# Designing a nanobody against a DUF2958 protein

The target is a bacterial DUF2958 domain-containing protein: MQLITEEVLKILLANGLKSACDPDHDPYPVIKLFTPDANATWLISEAHPGEPDILFGLCDLGLGFPELGSVRLSEIEAIRGAIGLPVERDIHFKAERPISEYARLALVTRSITV

The starting nanobody, numbered sequentially along its chain: QVQLQESGGGLVQAGGSLRLSCAASGTSSRILLAGWYRQAPGKEREFVATILGELMTNYADSVKGRFTISRDNAKNTVYLQMNSLKPEDTAVYYCAVKLNNILGPGGEFDYWGQGTQVTVSS

Predicted structure:
């Protein structure tokens, strides 16, 4: 299964384009990625319109310091956890709030809890 | 055998800047995750900054906006640019790395440096 399908990428790019034009744009996360055999989680809301391998979202490595930032999809795809499993997409994830609200909540709990 | 060598520490006045370097030798593997930690005398070692891959950085609240972690993959080296230094930043600074693309539970590091002293005078 692709981590990011063409349909998901179109949504991420649309969010990225709108964010480039509107500094108040605060999209809902589109997908959740996670390591099944480690403690990393990403909530991804945007892809860079000029460089779609660059994603933006809320990143949590399990170190207690979740943070909004950019990450390369190709680097996420190369990650393996403790027993060699790749990063997976959570097909049951449905965003209930904008990315900024998830980031604020993660600061309180020091992790992404969804 | 992998070795990490920190450099760039020293004595600096408050408000000054230092750039720490951490060079990994003894391996052809790329750095997946790198971090800087610090320990003042009588204190527990504390997180300063991490970088995963090329772009994903995280910082402790006490250093955000003042410190920048970066890397040079060609030199297999990680940097910490420290600006607007305060006496509270005085500590031994340690680099830590995880090589290859395997994350452990909790994101633990494989190798640690010996440390470099940073002293910020008022």
């Amino acid at each position: 299964m692709q981590l990011i399908t063409e349909e998901v990428l179109k949504i991420l790019l649309a969010n990225g384009l709108k964010s480039a034009c509107d500094p108040d744009h605060d999209p809902y996360p589109v997908i959740k990625l996670f390591t099944p055999d480690a403690n990393a989680t990403w909530l991804i809301s945007e892809a860079h319109p000029g460089e779609p391998d660059i994603l933006f979202g809320l990143c949590d490595l399990g170190l207690g310091f979740p943070e909004l930032g950019s990450v390369r999809l190709s680097e996420i795809e190369a990650i393996r956890g403790a027993i060699g499993l790749p990063v997976e997409r959570d097909i049951h994830f449905k965003a209930e709030r904008p990315i900024s609200e998830y980031a604020r909540l993660a600061l309180v709990t020091r992790s992404i809890t969804v | 055998q992998v070795q990490l060598q920190e450099s760039g520490g020293g004595l600096v006045q408050a408000g000054g800047s230092l750039r720490l370097s951490c060079a990994a030798s003894g391996t052809s593997s790329r750095i997946l995750l790198a971090g800087w930690y610090r320990q003042a005398p009588g204190k527990e070692r504390e997180f300063v900054a991490t970088i995963l891959g090329e772009l994903m950085t995280n910082y402790a609240d006490s250093v955000k906006g003042r410190f920048t972690i970066s890397r040079d993959n060609a030199k297999n080296t990680v940097y910490l640019q420290m600006n607007s230094l305060k006496p509270e930043d005085t500590a031994v600074y340690y680099c830590a790395v995880k090589l290859n693309n395997i994350l452990g539970p909790g994101g633990e590091f494989d190798y640690w440096g010996q440390g470099t002293q940073v002293t910020v005078s008022s």

All structures and binding effects here are computational predictions, with no experimental measurements behind them.

## The CDR2 tip

Q: What happens when the starting nanobody takes Glu54Asp and Leu55Ser in CDR2?

A: Predicted binding is greatly reduced, and no reliable complex emerges. Originally, Glu54 forms a salt bridge with target Arg72, while Leu55 rests against target Ile54, Ser70 and Val71. Aspartate has less reach and serine little nonpolar surface, so either could be responsible.

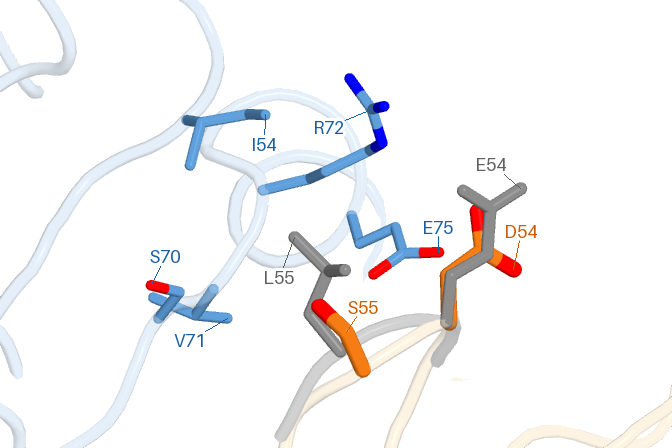
Glu54Asp and Leu55Ser overlaid on the parent's pose, with old side chains gray, new ones orange, and target Ile54, Val71 and Arg72 blue. Throughout, dashed lines are the polar contacts of just the one model drawn; the text follows the consensus of the predictions, so the two can differ.

Q: How about Leu32Gly in CDR1 with Leu55Asp?

A: This design is expected to be a weaker binder, and its placement is uncertain. Leu32 only grazes target Ile79, though glycine might loosen the loop. Aspartate at 55 would bring charge to a largely nonpolar patch.

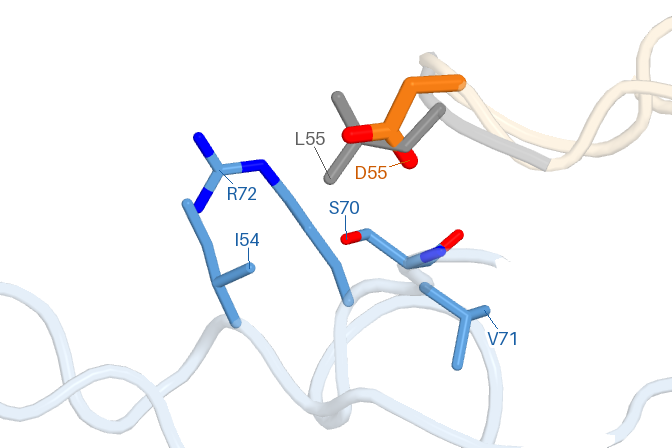
Leu55Asp overlaid on the parent's pose, near target Ile54, Ser70 and Val71.

## CDR3 and its CDR2 partners

Q: What does Gly106Leu do in CDR3?

A: Predicted binding is reduced, with no dependable pose. Gly106 brushes target Asn39 and the Leu61 to Leu63 loop. This spot may lack room for a side chain, or CDR3 may need glycine's flexibility.

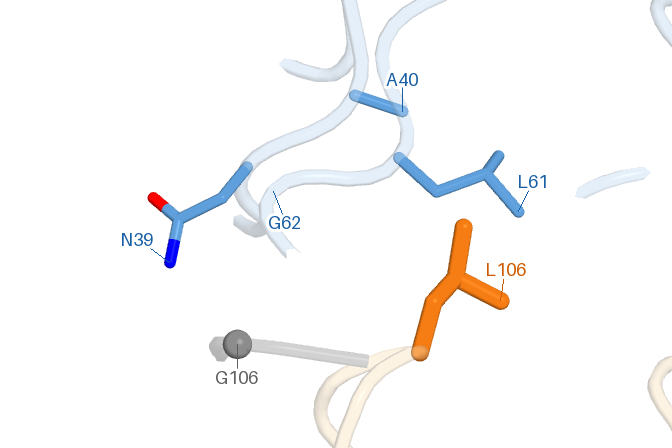
Gly106Leu overlaid on the parent's pose, near target Asn39, Leu61 and Gly62.

Q: And Leu103Pro, in the same loop?

A: Predicted binding is sharply reduced, and the complex cannot be placed with confidence. Leu103 lies against target Ile79 and makes backbone hydrogen bonds with target Arg80 and Ala82. Proline lacks an amide hydrogen and restricts the chain, which probably disrupts this pairing.

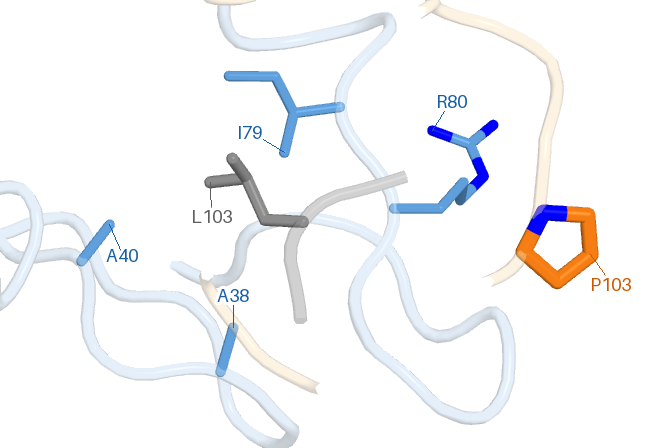
Leu103Pro overlaid on the parent's pose, near target Ile79 and Arg80.

Q: How does Asn58Tyr in CDR2 fare alongside Leu103Val?

A: The design is expected to be a much weaker binder, without a trustworthy pose. Asn58 hydrogen-bonds to the backbone of target Phe65, where tyrosine may fit poorly. The shorter valine may also cover target Ile79 less well. These effects cannot be separated.

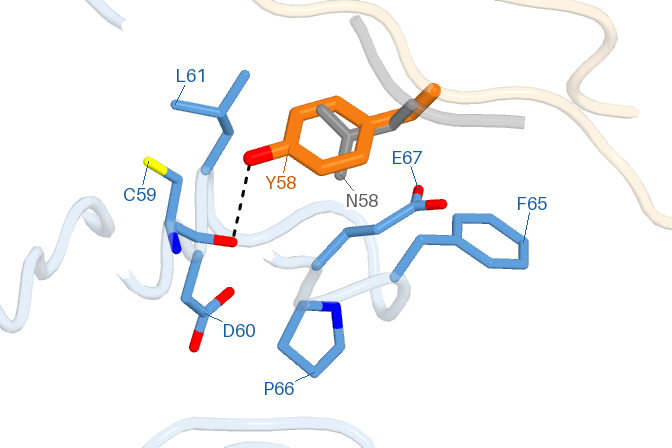
Asn58Tyr near target Leu61, Phe65 and Pro66.

Q: What follows from Asn58Glu together with Gly104Asp in CDR3?

A: Predicted binding is improved, and this design becomes the parent sequence. Glu58 trades the bond to target Phe65 for one to the backbone of target Leu61, and leans on both residues, despite the like charge of target Asp60 nearby. Position 104 only skims target Ala38 before and after, but binder Pro105 now meets target Ala82. Either change could supply the gain.

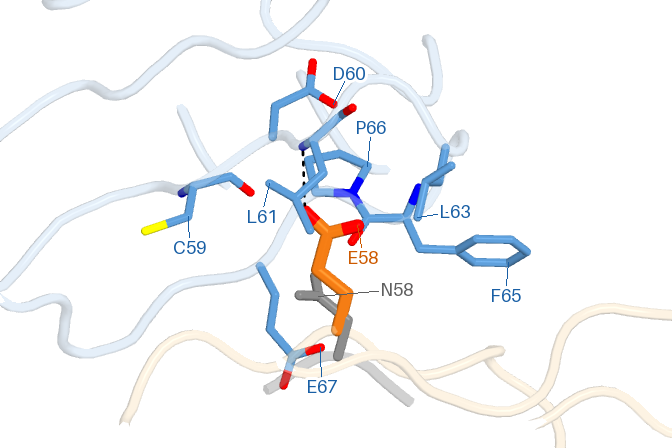
Asn58Glu near target Asp60, Leu61 and Phe65.

## The CDR2 strand

Q: What if that glutamate changes again, as Glu58Gln?

A: This design is expected to be a stronger binder and takes over as the parent sequence. Gln58 keeps the packing against target Leu61 and Phe65, while its hydrogen bond moves to the backbone of target Cys59. Glutamine offers the same reach without the charge, so relief of repulsion from target Asp60 is a likely explanation.

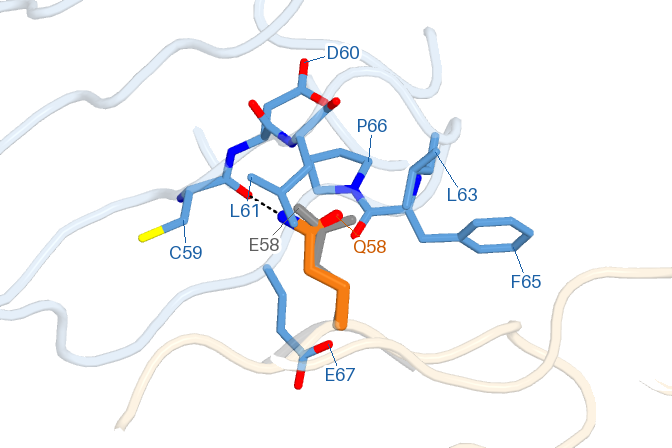
Glu58Gln near target Cys59, Asp60, Leu61 and Phe65.

Q: Next door, what is the effect of Tyr59Leu?

A: Predicted binding is essentially unchanged, and the parent sequence stays. Both residues hydrogen-bond to target Glu67 through their backbone, which suggests the tyrosine ring contributes little.

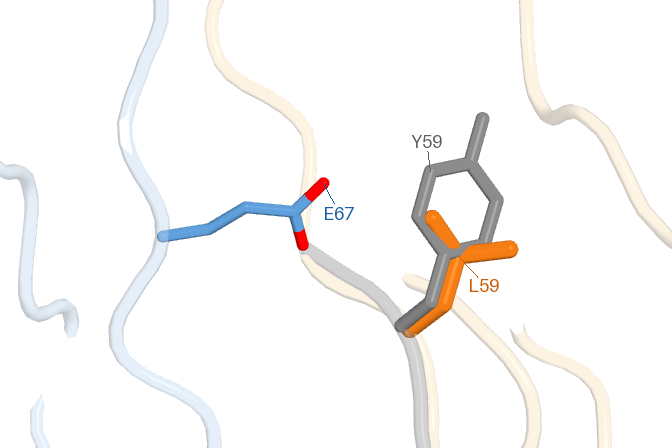
Tyr59Leu beside target Glu67.

Q: And Tyr59His at the same position?

A: Predicted binding is greatly improved, making this the new parent sequence. His59 keeps the backbone bond to target Glu67 and adds one from its side chain, while binder Thr57 gains another to the same glutamate. Histidine seems to place a donor where tyrosine does not and leucine cannot.

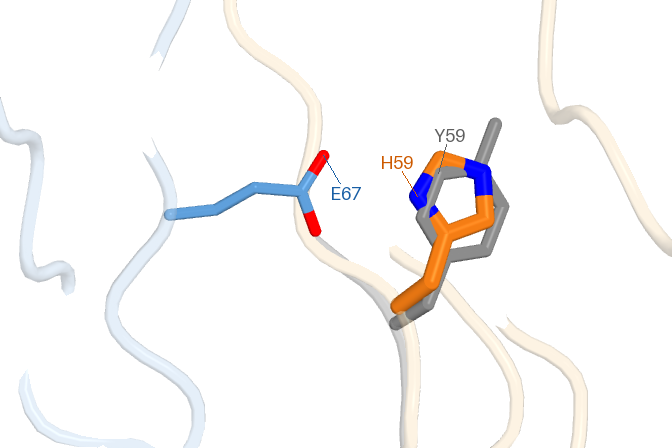
Tyr59His beside target Glu67.

## Around the CDR2 and CDR3 contacts

Q: How does CDR3 respond to Gly106Trp?

A: The design is expected to be a weaker binder. Glycine lightly touches target Asn39 and Leu63, whereas tryptophan finds no lasting partner. Binder Leu103 gains a backbone bond with target Ala82, evidently too little to compensate. As with leucine, bulk here may disturb the loop.

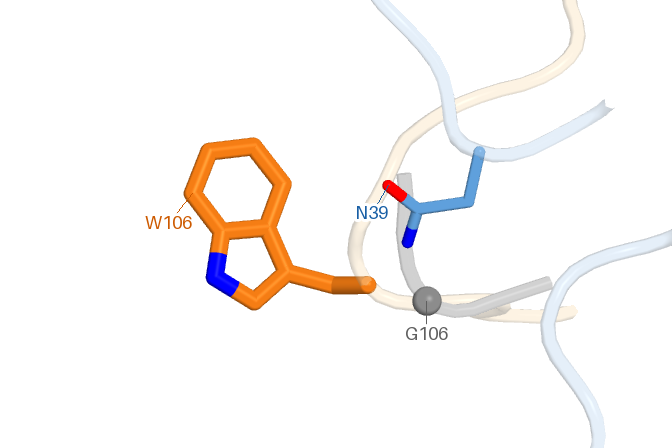
Gly106Trp near target Asn39.

Q: What comes of Leu52Arg with Leu55Tyr, both in CDR2?

A: Predicted binding is much reduced, and no convincing pose remains. In the parent sequence, Leu52 sits against target Leu61 and Ile79, and Leu55 against target Ile54 and Val71. Arginine adds charge and tyrosine a large ring, and either might upset this hydrophobic fit.

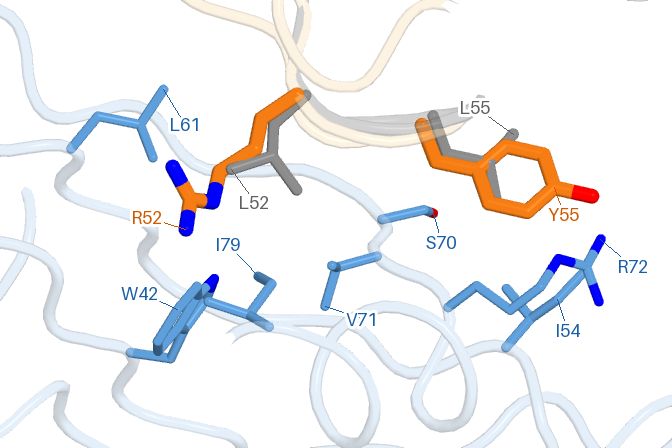
Leu52Arg and Leu55Tyr overlaid on the parent's pose, near target Ile54, Leu61, Val71 and Ile79.

Q: What about Gln58Tyr paired with Ile102Trp in CDR3?

A: A much weaker binder is expected, and its position is unresolved. Gln58 bonds to the backbone of target Cys59, and Ile102 lies along target Arg80. Either ring could crowd its site. Both designs carrying Tyr58 fare badly, but neither tests it alone.

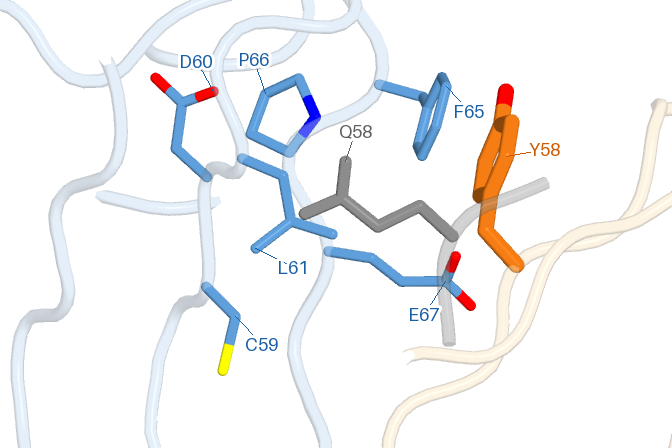
Gln58Tyr near target Cys59, Leu61 and Phe65.

Q: What happens with Leu52Phe and Gln58Arg?

A: Predicted binding is about unchanged, so the parent sequence is kept, although the nanobody shifts. Phe52 retains target Leu61 and swaps target Ile79 for Trp42 and Val71. Arg58 loses the bond to target Cys59 and rests on target Phe65. Binder Leu33 and Met56 gain contacts, while binder Phe47 and Thr50 lose theirs. The gains and losses apparently balance.

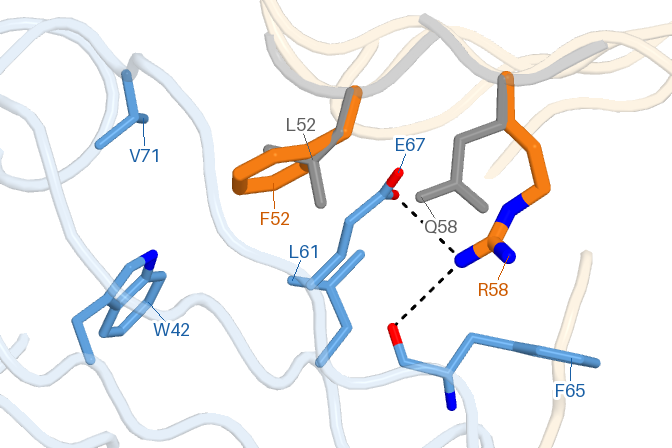
Leu52Phe and Gln58Arg near target Trp42, Leu61, Phe65 and Val71, with the parent overlaid on the new pose.

Q: What does Ile102Ser do by itself?

A: Predicted binding is greatly reduced. Serine gives up packing along target Arg80 and hydrogen-bonds to the backbone of target Gly81, while binder Met56 moves from target Leu61 to Ile76. One new hydrogen bond seems a poor substitute for isoleucine's nonpolar contact.

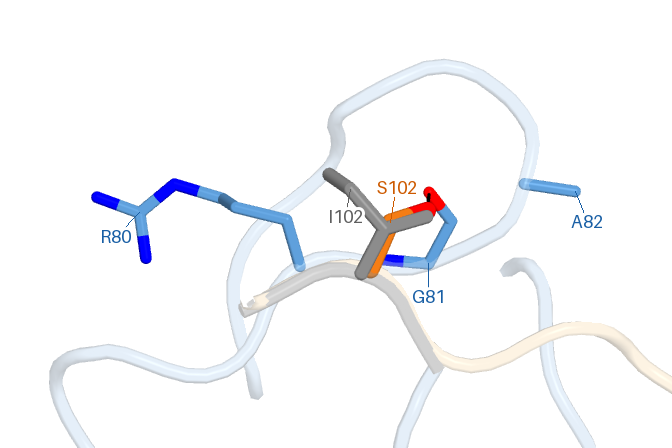
Ile102Ser near target Arg80, Gly81 and Ala82.

Q: And Leu55Asp combined with Ile102Glu?

A: This design is expected to be a far weaker binder, with no reliable arrangement on the target. Glutamate might seem suited to target Arg80, but both changes put charge where the parent sequence uses nonpolar packing, against that arginine and the target Val71 patch. Their separate costs are unknown.

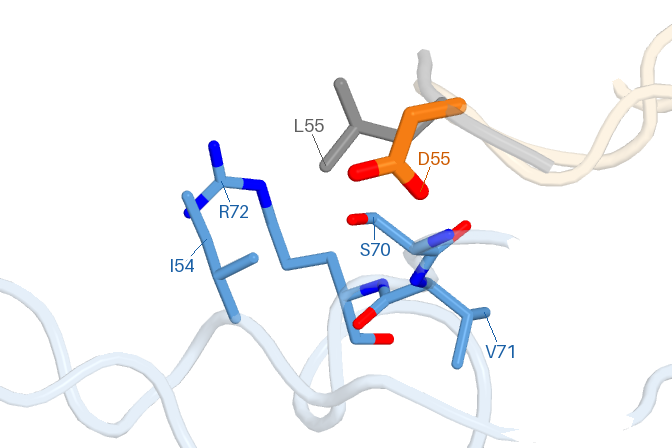
Leu55Asp overlaid on the parent's pose, near target Ile54, Ser70 and Val71.

Q: How do Leu52Ile and Thr57Asn play out in CDR2?

A: Predicted binding is strongly reduced. Ile52 still meets target Leu61 and Ile79, but Asn57 loses threonine's hydrogen bond to target Glu67. The His59 side chain and binder Lys64 also let go of that glutamate, while Gln58 gains contacts with target Phe65. The weakened Glu67 network is the likelier cause, though neither change is isolated.

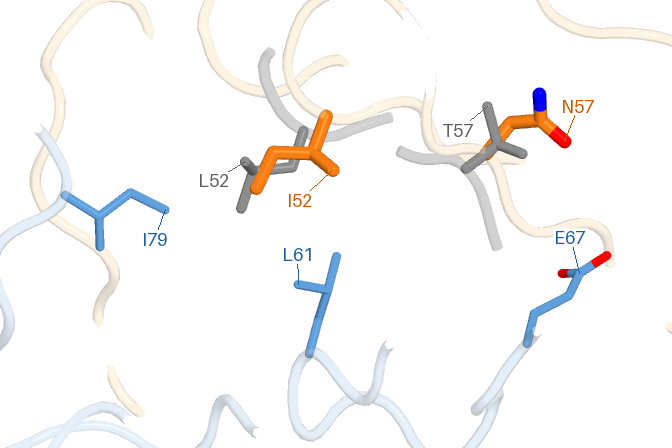
Leu52Ile and Thr57Asn near target Leu61, Glu67 and Ile79.

Q: What is the effect of Gly53Glu in CDR2?

A: A much weaker binder is expected. Gly53 just grazes target Glu75, and glutamate finds no stable contact. Binder Phe47, Leu55 and Met56 lose packing on target Leu63, Ile54 and Leu61, respectively. Charge repulsion or a strained turn may unsettle these surrounding contacts.

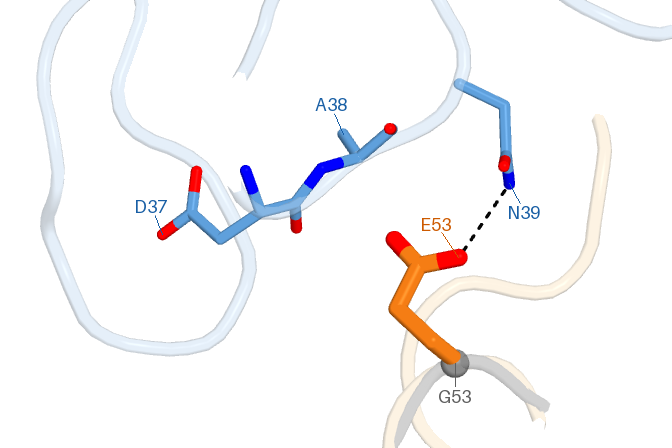
Gly53Glu near target Asp37, Ala38 and Asn39, with the parent overlaid on the new pose.

## The whole interface

The best design carries Asn58Gln, Tyr59His and Gly104Asp. Its interface is modelled with confidence, and it is expected to be a much stronger binder than the starting nanobody.

Its sequence is: QVQLQESGGGLVQAGGSLRLSCAASGTSSRILLAGWYRQAPGKEREFVATILGELMTQHADSVKGRFTISRDNAKNTVYLQMNSLKPEDTAVYYCAVKLNNILDPGGEFDYWGQGTQVTVSS

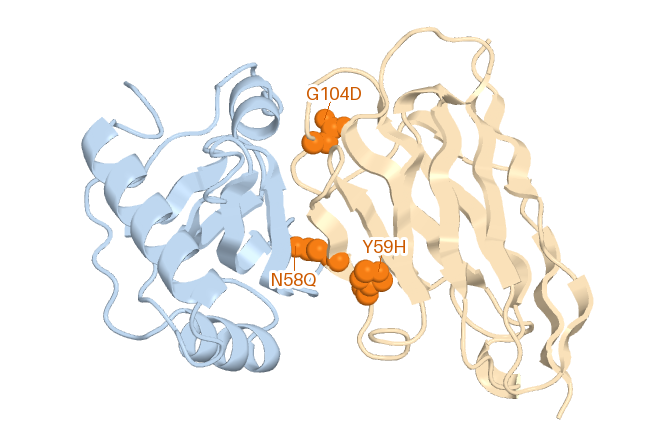
The final complex, with the target pale blue, the nanobody pale orange and side chains that differ from the start as orange spheres.

The predictions favor a hydrophobic CDR2 core, with Leu52, Leu55 and Met56 covering target Trp42, Ile54, Leu61, Val71 and Ile79, and framework Phe47 against target Leu63 and Phe65. Beside it they favor precise polar contacts: neutral Gln58 near target Asp60, and the donors Thr57 and His59 at target Glu67. Binder Arg30, Glu54 and Asp61 add salt bridges to target Glu75, Arg72 and Arg110, respectively.

In CDR3, the predictions favor nonpolar Ile102 and Leu103, with the backbone of 101 and 103 free to pair with target Arg80. They argue against serine at 102, proline at 103, glutamate at 53 and bulky replacements for Gly106. Polar or charged residues at 55, arginine at 52 and tyrosine at 58 also look best avoided, though that evidence comes only from paired changes.